Designing a minibinder against a DUF5329 domain-containing protein

Our target was a DUF5329 domain-containing protein from Pseudomonadota, with this sequence: MKHTITALLLSAASALSLAASPVPAATQEIEHLIGHLKSSGCEFQRNGSWHDSNKAAEHLRSKYDYLLKKGWVATAEDFIARAGTQSSISQKPYLVRCSGKEAETSASWLQAELKRYRSRQ

The binder started from this sequence: GPTYEEMLAEMRRLLREFQRRYAGKREARAARGLDPGDAAARRMKRITEELESLLRRFLASRDPEEMRRLYEDFKGLAAFAL

Structure prediction before any mutation:
Amino acid sequence: MKHTITALLLSAASALSLAASPVPAATQEIEHLIGHLKSSGCEFQRNGSWHDSNKAAEHLRSKYDYLLKKGWVATAEDFIARAGTQSSISQKPYLVRCSGKEAETSASWLQAELKRYRSRQ
Amino acid sequence: GPTYEEMLAEMRRLLREFQRRYAGKREARAARGLDPGDAAARRMKRITEELESLLRRFLASRDPEEMRRLYEDFKGLAAFAL
């Protein structure tokens, strides 16, 4: 009996980055954050200019859609870090100002709302 | 949706803005004697080069669906960077 050893050609597997996408719970959290920002009535600073909450929500939605397409968002924390934190072109943090409050970073503001949202679930 | 001419005009307008911002950043750093190739400048360069690549492929395409995908990718990257 002849044993034929089939030589398995091991091709060098390039390390491919797996695309990430959010599970339903994370999607719900991200959608809440965008909706919360839209309805906030606050103003949002981007690249030296202040925008109303509707304009800011449109921008944040566009960044989210881009991250989804690239597979660069799996969690609400990813979303805040990559969409809601700073401009790549100005390298400045996004800011938020709401009536009766001092301005703060949009990242901190979104993180606080994420915590509140999770406490209500 | 936008016509071919509208898509092309928008992409060219946005790309010129990124090119101006990148060139201005390099000039300001050079004027201060700084390395023009720090990490932030390298990211800006890569973003601008990717926008240029998307526009080049849009101009070379003969497929309306591919053109629309390239336009949407271009707008998404530009929005992401802003």

All the structures and binding effects here were predicted by computation, and none was measured in a laboratory.

With Asp73Glu/Phe80Tyr in place, the first design was predicted to bind better than the start, and both edits were carried forward. In the binder's third helix, the longer acid at 73 formed its salt bridge with target Lys70 instead of Lys69. Tyr80, like the phenylalanine, lay against target Tyr66 and Leu67, hydrophobic neighbours well suited to an aromatic ring. Either edit could have supplied the gain.

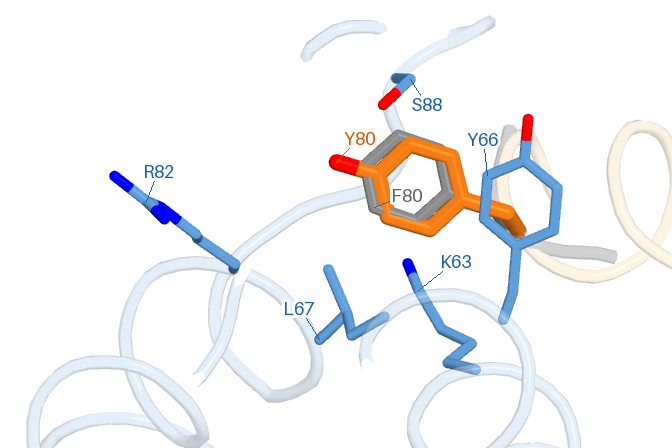
Phe80Tyr, with the old side chain gray, the new one orange and target residues, including Lys63, Tyr66 and Leu67, blue. Each close-up shows one of several predicted models, with close polar atoms joined by dashes; the text follows the consensus of the predictions, so the two can differ.

With Ala79Phe/Leu82Tyr, predicted affinity fell below that of the best design so far, and the pair was dropped. Binder Ala79 had hydrogen-bonded through its backbone to target His59, whereas Phe79 only grazed His59 and Lys63. At the binder's tail, Tyr82 kept its backbone bonds and added packing against target Asn47 and Ile89. The lost bond may have outweighed that packing.

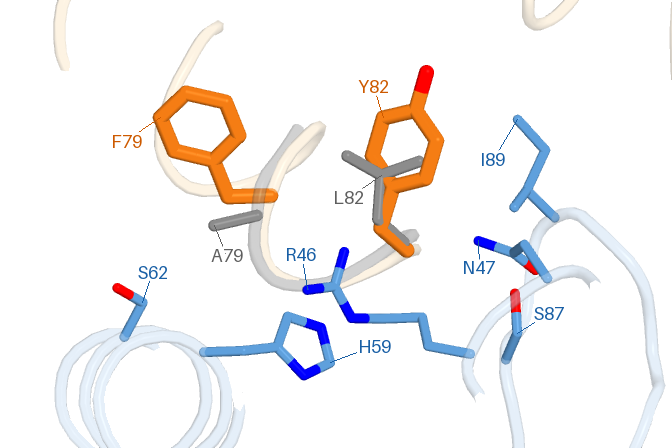
Ala79Phe/Leu82Tyr near target Asn47, His59, Ser87 and Ile89.

The Arg21Leu/Thr48Val variant, built from the best design so far, was modelled as the stronger binder and took its place. In the first helix, Leu21 met target Asn47 and Ile89 as arginine had, but without bringing a charge up to a hydrophobic side chain. In the second, Val48 brushed Ile89, where threonine had made no lasting contact. Binder Lys25 also gained contacts with target Ser90. Perhaps the pair gave Ile89 a more comfortable, nonpolar setting.

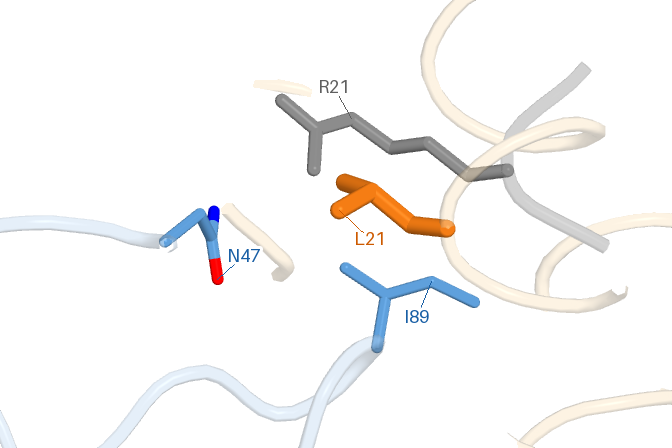
Arg21Leu beside target Asn47 and Ile89.

With Leu82Glu in place, the design was expected to bind worse, so leucine stayed. Glutamate kept the backbone bonds to target Asn47, Ser87 and Tyr94 and even added a salt bridge to Arg46, but binder Lys25 lost its hold on target Ser90. A charge pays to shed water at an interface, and this bridge may not have covered the cost.

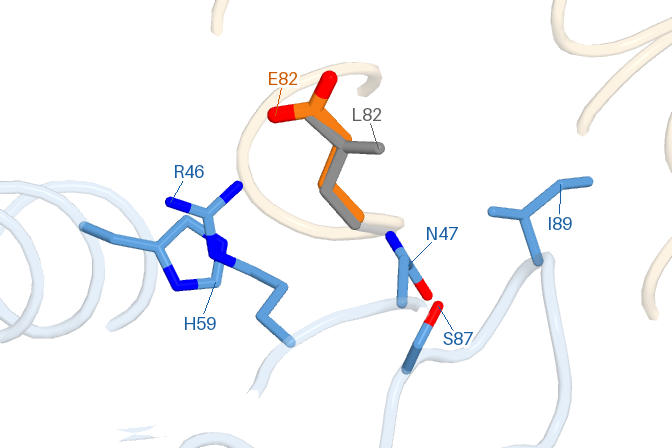
Leu82Glu among target Arg46, Asn47, His59 and Ser87.

With Ile47Leu/Glu73Phe, computed affinity fell sharply, and neither edit was kept. From the second helix, Ile47 had rested against target Ser88 and Ile89, while leucine, branched differently, found no steady partner. Phe73 gave up salt bridges to target Lys69 and Lys70 for a glancing touch on Tyr66. Both positions lost contacts, so we cannot blame one alone.

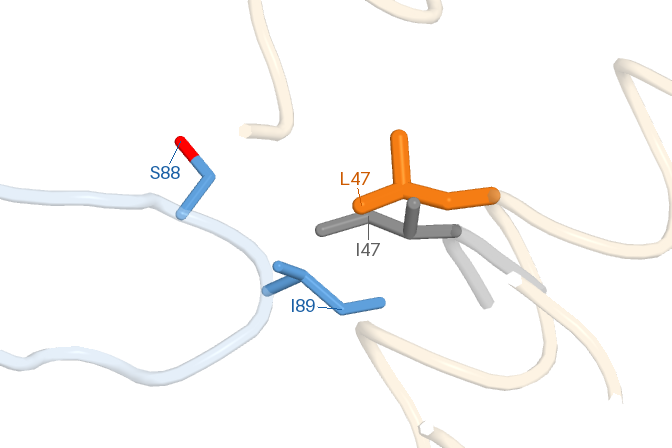
Ile47Leu beside target Ser88 and Ile89.

The Ala79Thr variant was predicted to be neither stronger nor weaker than the best design so far, and alanine remained. Threonine preserved the backbone bond to target His59 and reached Ser62. Elsewhere, binder Tyr80 gained contact with target Arg82, while contacts with target Ser90 and Gln91 were lost, so the changes may have cancelled out.

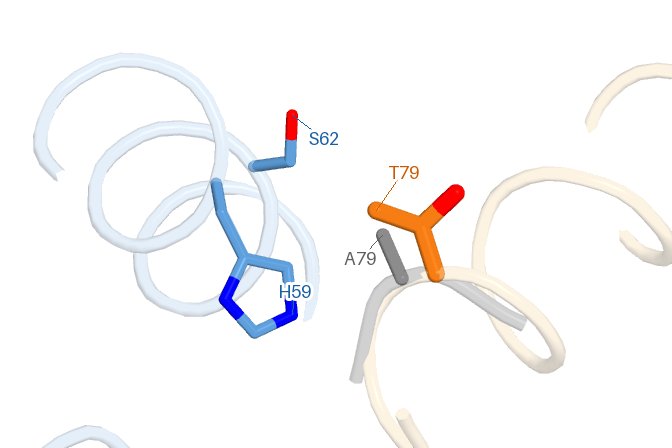
Ala79Thr next to target His59 and Ser62.

Carrying Glu73Gln/Gly76Tyr, the next design was modelled to bind far worse and was set aside. Neutral Gln73 lost the salt bridges to target Lys69 and Lys70. One helical turn along, Tyr76 pressed against target Tyr66 and Lys69, where glycine had only skimmed Tyr66. Lost charge pairing, crowding by the new ring, or both could explain the drop.

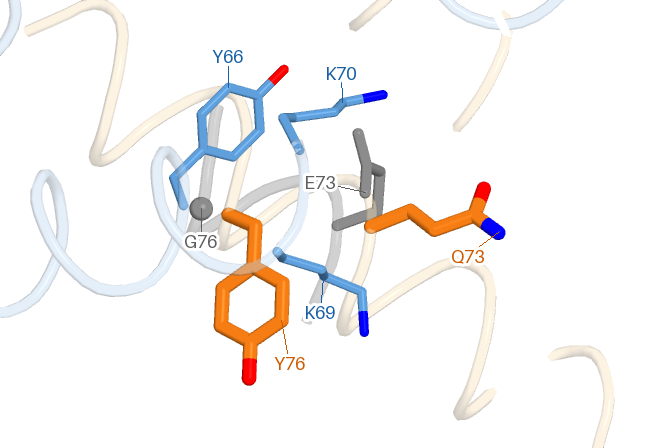
Glu73Gln/Gly76Tyr with target Tyr66, Lys69 and Lys70.

With Met44Val, predicted affinity rose, and valine was carried forward. This second-helix position touched target Ile89 and Gln91 both before and after, and binder Lys25 now also leaned on Gln91. A compact side chain may have had less freedom to lose on binding in this setting, though the contacts gave little explanation.

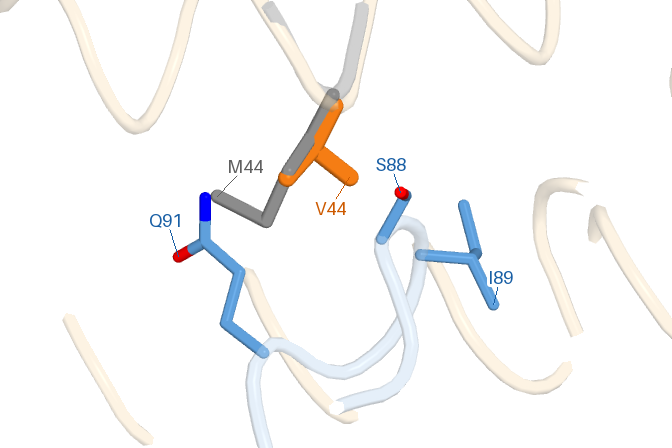
Met44Val near target Ser88, Ile89 and Gln91.

The Gly76Val variant of that design was computed to be much the weaker binder, so glycine stayed. Valine made fuller contact with target Tyr66, yet binder Glu73 lost its bridge to target Lys69, and binder Lys25 and Ile47 lost packing against target Ser90 and Ile89. This time position 76 changed alone, suggesting that a bulky side chain there kept the helix from settling close to the target.

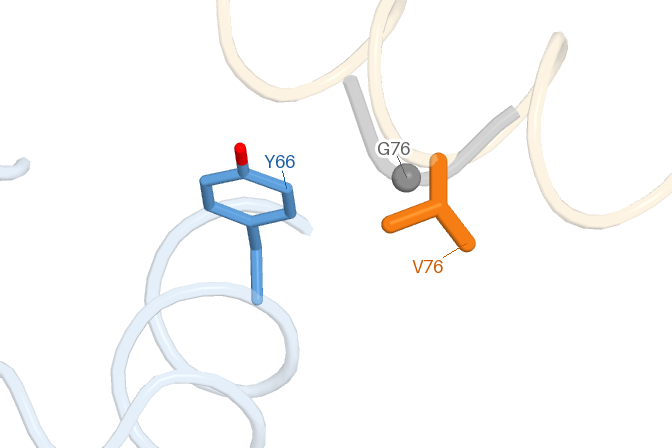
Gly76Val beside target Tyr66.

With Leu82Ile in place, the design was expected to bind about the same, and leucine was retained. Isoleucine gained packing against target Arg46 and kept the backbone bonds to Asn47 and Ser87, but lost the one to Tyr94. It looked like an even trade.

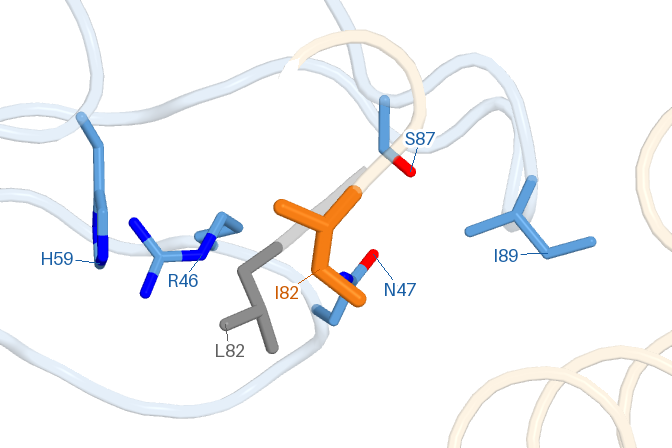
Leu82Ile among target Arg46, Asn47, His59 and Ser87.

With Leu21Tyr/Glu73Asp, modelled affinity fell, and the pair was discarded. Tyr21 kept leucine's contacts with target Asn47 and Ile89 and extended to Ser90, but binder Lys25 lost its own contacts with that serine. The shorter Asp73 reached target Lys69 but no longer Lys70. The ring may have displaced a useful neighbour, or the acid may have needed its length.

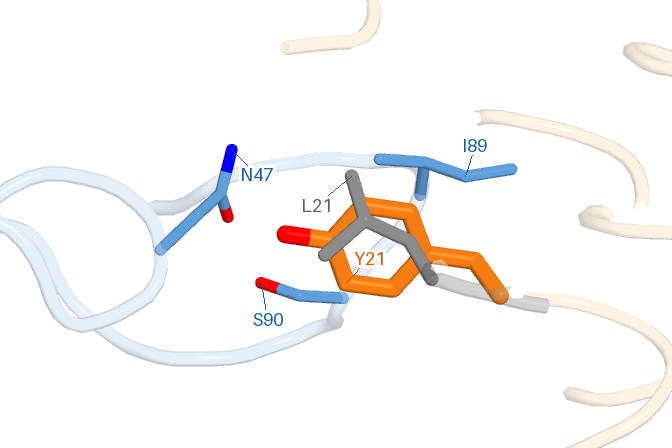
Leu21Tyr with target Asn47, Ile89 and Ser90.

The Ala40Tyr/Ala79Trp variant was predicted to be weaker than the best design so far, and both alanines stayed. In the second helix, Tyr40 turned a faint touch on target Gln91 into packing and hydrogen-bonded to the backbone of Ile89. Trp79 kept its backbone bond and spread over target His59 and Ser62. However, binder Lys25 and Val44 lost packing with target Gln91, as did binder Ile47 with target Ser88. The large rings seemed to gain their contacts at the expense of the existing fit.

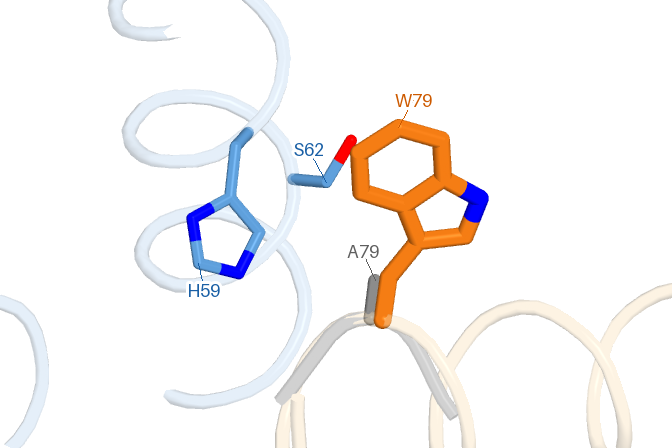
Ala79Trp next to target His59 and Ser62.

Given Ala40Ser, the design was computed to bind much as before, and the edit was not adopted. Serine hydrogen-bonded to target Gln91 through both its backbone and its side chain, where alanine had hardly touched. Those bonds may simply have replaced ones made with water.

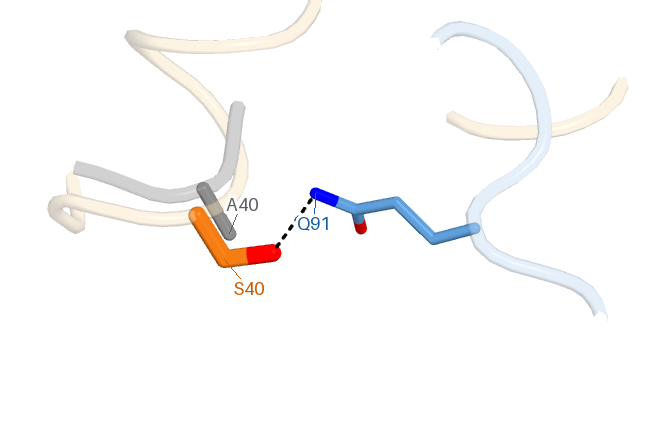
Ala40Ser beside target Gln91.

With Phe18Ile, predicted affinity rose, giving a new best design so far. Both side chains met target Ile89 from the first helix, and the differences lay elsewhere. Binder Ala79 reached target Ser62, and binder Tyr80 gained packing with target Trp72 and a backbone bond to Ser88, while binder Lys25, Val44 and Ile47 gave up some contact. The smaller residue may have let the whole binder settle differently.

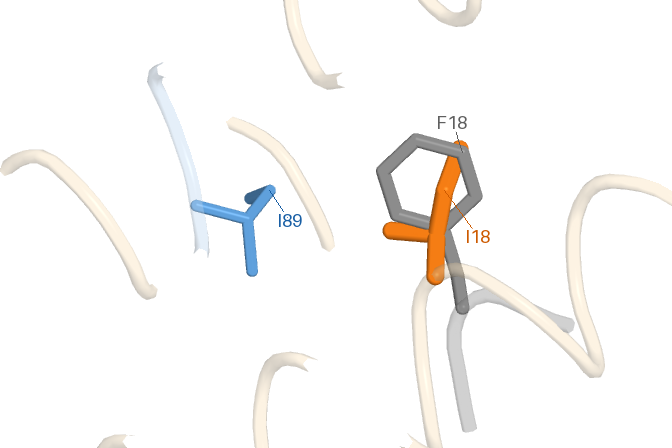
Phe18Ile beside target Ile89.

The Ile47Lys/Leu77Pro variant of that design was modelled as the weaker binder and was dropped. Lys47 still touched target Ile89, and Pro77 still touched target Tyr66, but binder Ile18 left Ile89 and binder Tyr80 lost its backbone bond to target Lys63. Lysine put a charge near a hydrophobic partner, and proline lacks the backbone hydrogen that helps hold a helix together. Either could have hurt.

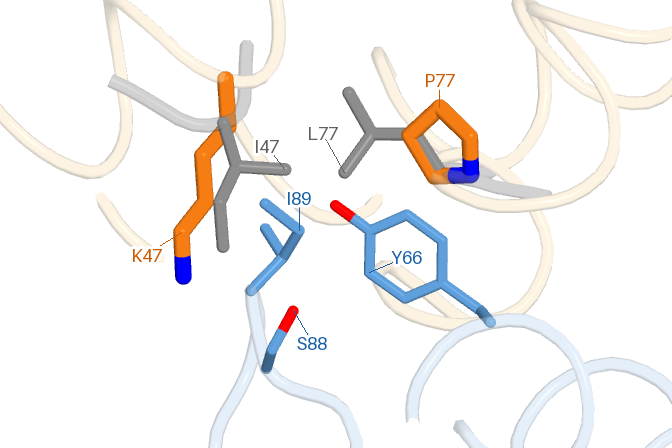
Ile47Lys/Leu77Pro with target Tyr66, Ser88 and Ile89.

With Leu82Gln in place, the design was expected to bind about equally well, and leucine again remained. Glutamine made the same backbone bonds to target Asn47 and Tyr94. That suggested this position worked mainly through its backbone, accepting a neutral polar side chain more readily than the charged glutamate we saw earlier.

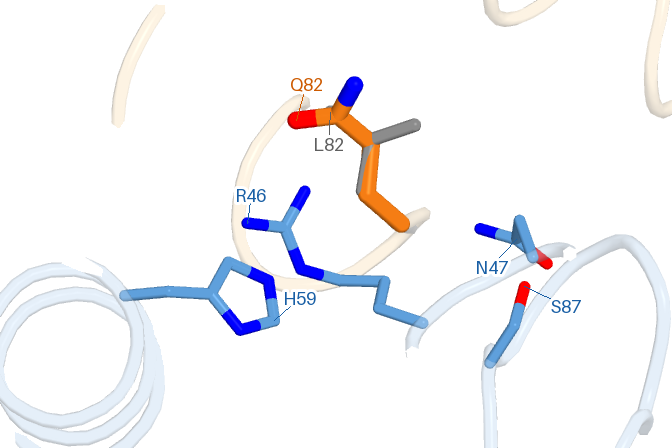
Leu82Gln among target Arg46, Asn47, His59 and Ser87.

With Lys25Asn/Val44Met, computed affinity rose, and both edits were kept. In the first helix, Asn25 touched target Ser90 and hydrogen-bonded to Gln91, as lysine had, and added a bond to the backbone of Ile89, a good job for a short amide. Met44 reached Gln91 as well as Ile89, and binder Leu21, Tyr22 and Arg29 picked up target Ser90, Ile89 and Gln91, respectively. Recall that valine had earlier been preferred at 44. Either that preference depended on its neighbours, or Asn25 more than paid for the reversal.

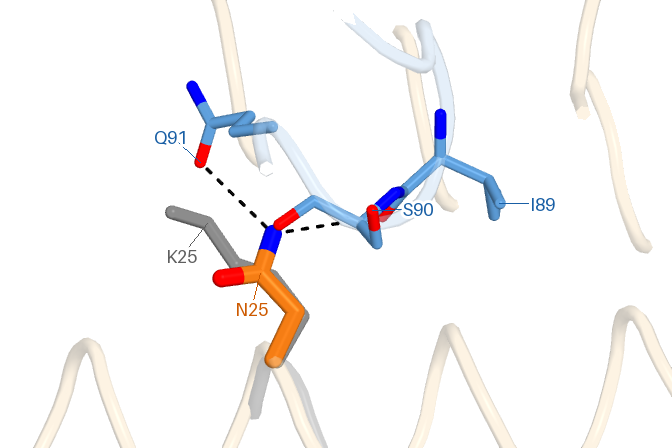
Lys25Asn with target Ile89, Ser90 and Gln91.

The Leu21Pro variant was predicted to be far weaker than the best design so far, so leucine stayed. Leu21 had lain against target Asn47, Ile89 and Ser90, and proline held none of them. A turn away, binder Asn25 lost its contacts too, as we might expect if proline had distorted the helix or shifted it off the target.

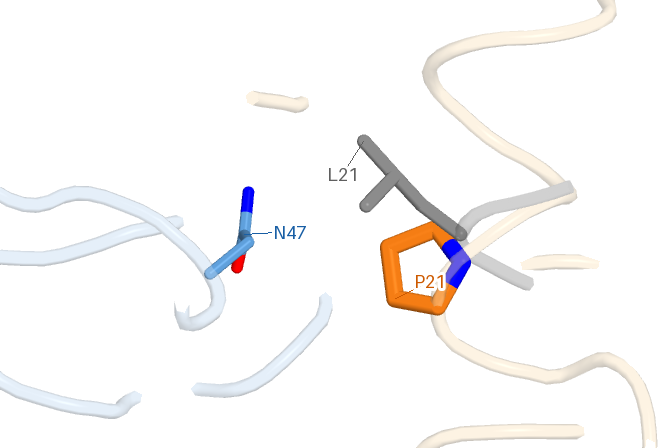
Leu21Pro near target Asn47, with the old binder superimposed on the new pose.

Carrying Tyr80His/Leu82Phe, the design was modelled to bind about the same, and the pair was not taken up. His80 kept the backbone bonds to target Lys63 and Ser88 and the contact with Tyr66, but lost packing against Leu67, Trp72 and Ser88. Phe82 kept its own backbone bonds and added contact with target His59. The edits may have offset each other, or the preserved backbone bonds may have mattered most.

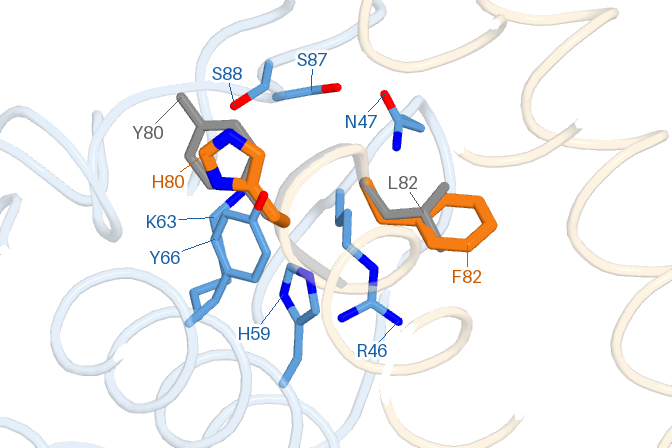
Tyr80His/Leu82Phe among target Asn47, His59, Lys63, Tyr66 and Ser88.

The best design overall, then, was the one produced by Lys25Asn/Val44Met. It differed from the start by Phe18Ile/Arg21Leu/Lys25Asn/Thr48Val/Asp73Glu/Phe80Tyr, with position 44 back at methionine. It was predicted to bind far better than the start, through a confidently modelled interface.

Its sequence was: GPTYEEMLAEMRRLLREIQRLYAGNREARAARGLDPGDAAARRMKRIVEELESLLRRFLASRDPEEMRRLYEEFKGLAAYAL

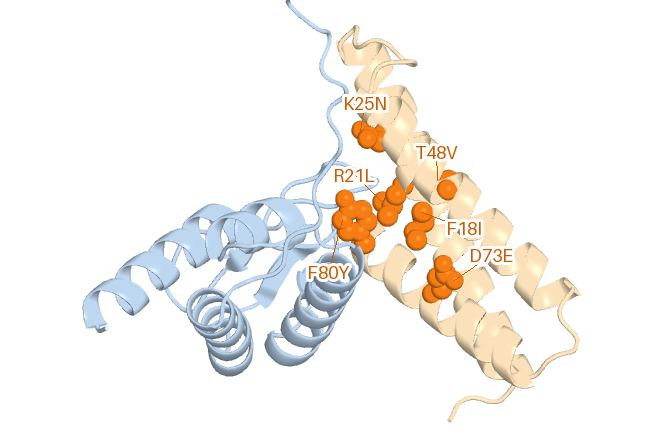
The whole final complex, with the target pale blue, the binder pale orange and the side chains that differ from the start as orange spheres.

So what did this target want from a binder? The predictions favored a hydrophobic cradle for target Ile89, built from binder Ile18, Leu21, Tyr22, Ile47 and Ala81, with methionine or valine at 44. Medium-sized aliphatic side chains did best at 18 and 21. Beside that cradle, polar binder residues Asn25 and Arg29 supplied hydrogen bonds to the target stretch from Ile89 to Gln91.

The predictions also favored keeping the backbone of binder residues 79 to 82 bonded to target Asn47, His59, Lys63, Ser87, Ser88, Ile89 and Tyr94. That went with a small residue at 79, an aromatic ring at 80 and leucine at 77 against target Tyr66, and an uncharged residue such as leucine, isoleucine or glutamine at 82. Glycine was preferred at binder position 76. Glutamate at 73 paired with target lysines along the way, although it was never tested alone and those bridges were not part of the final interface.

The models argued most clearly against bulk at 76, proline at 21 and a negative charge at 82. Large rings at 40 and 79, proline at 77 and replacements for Ile47 also looked unfavorable, though only in paired edits. And an added contact often brought no predicted gain, especially when others were lost around it.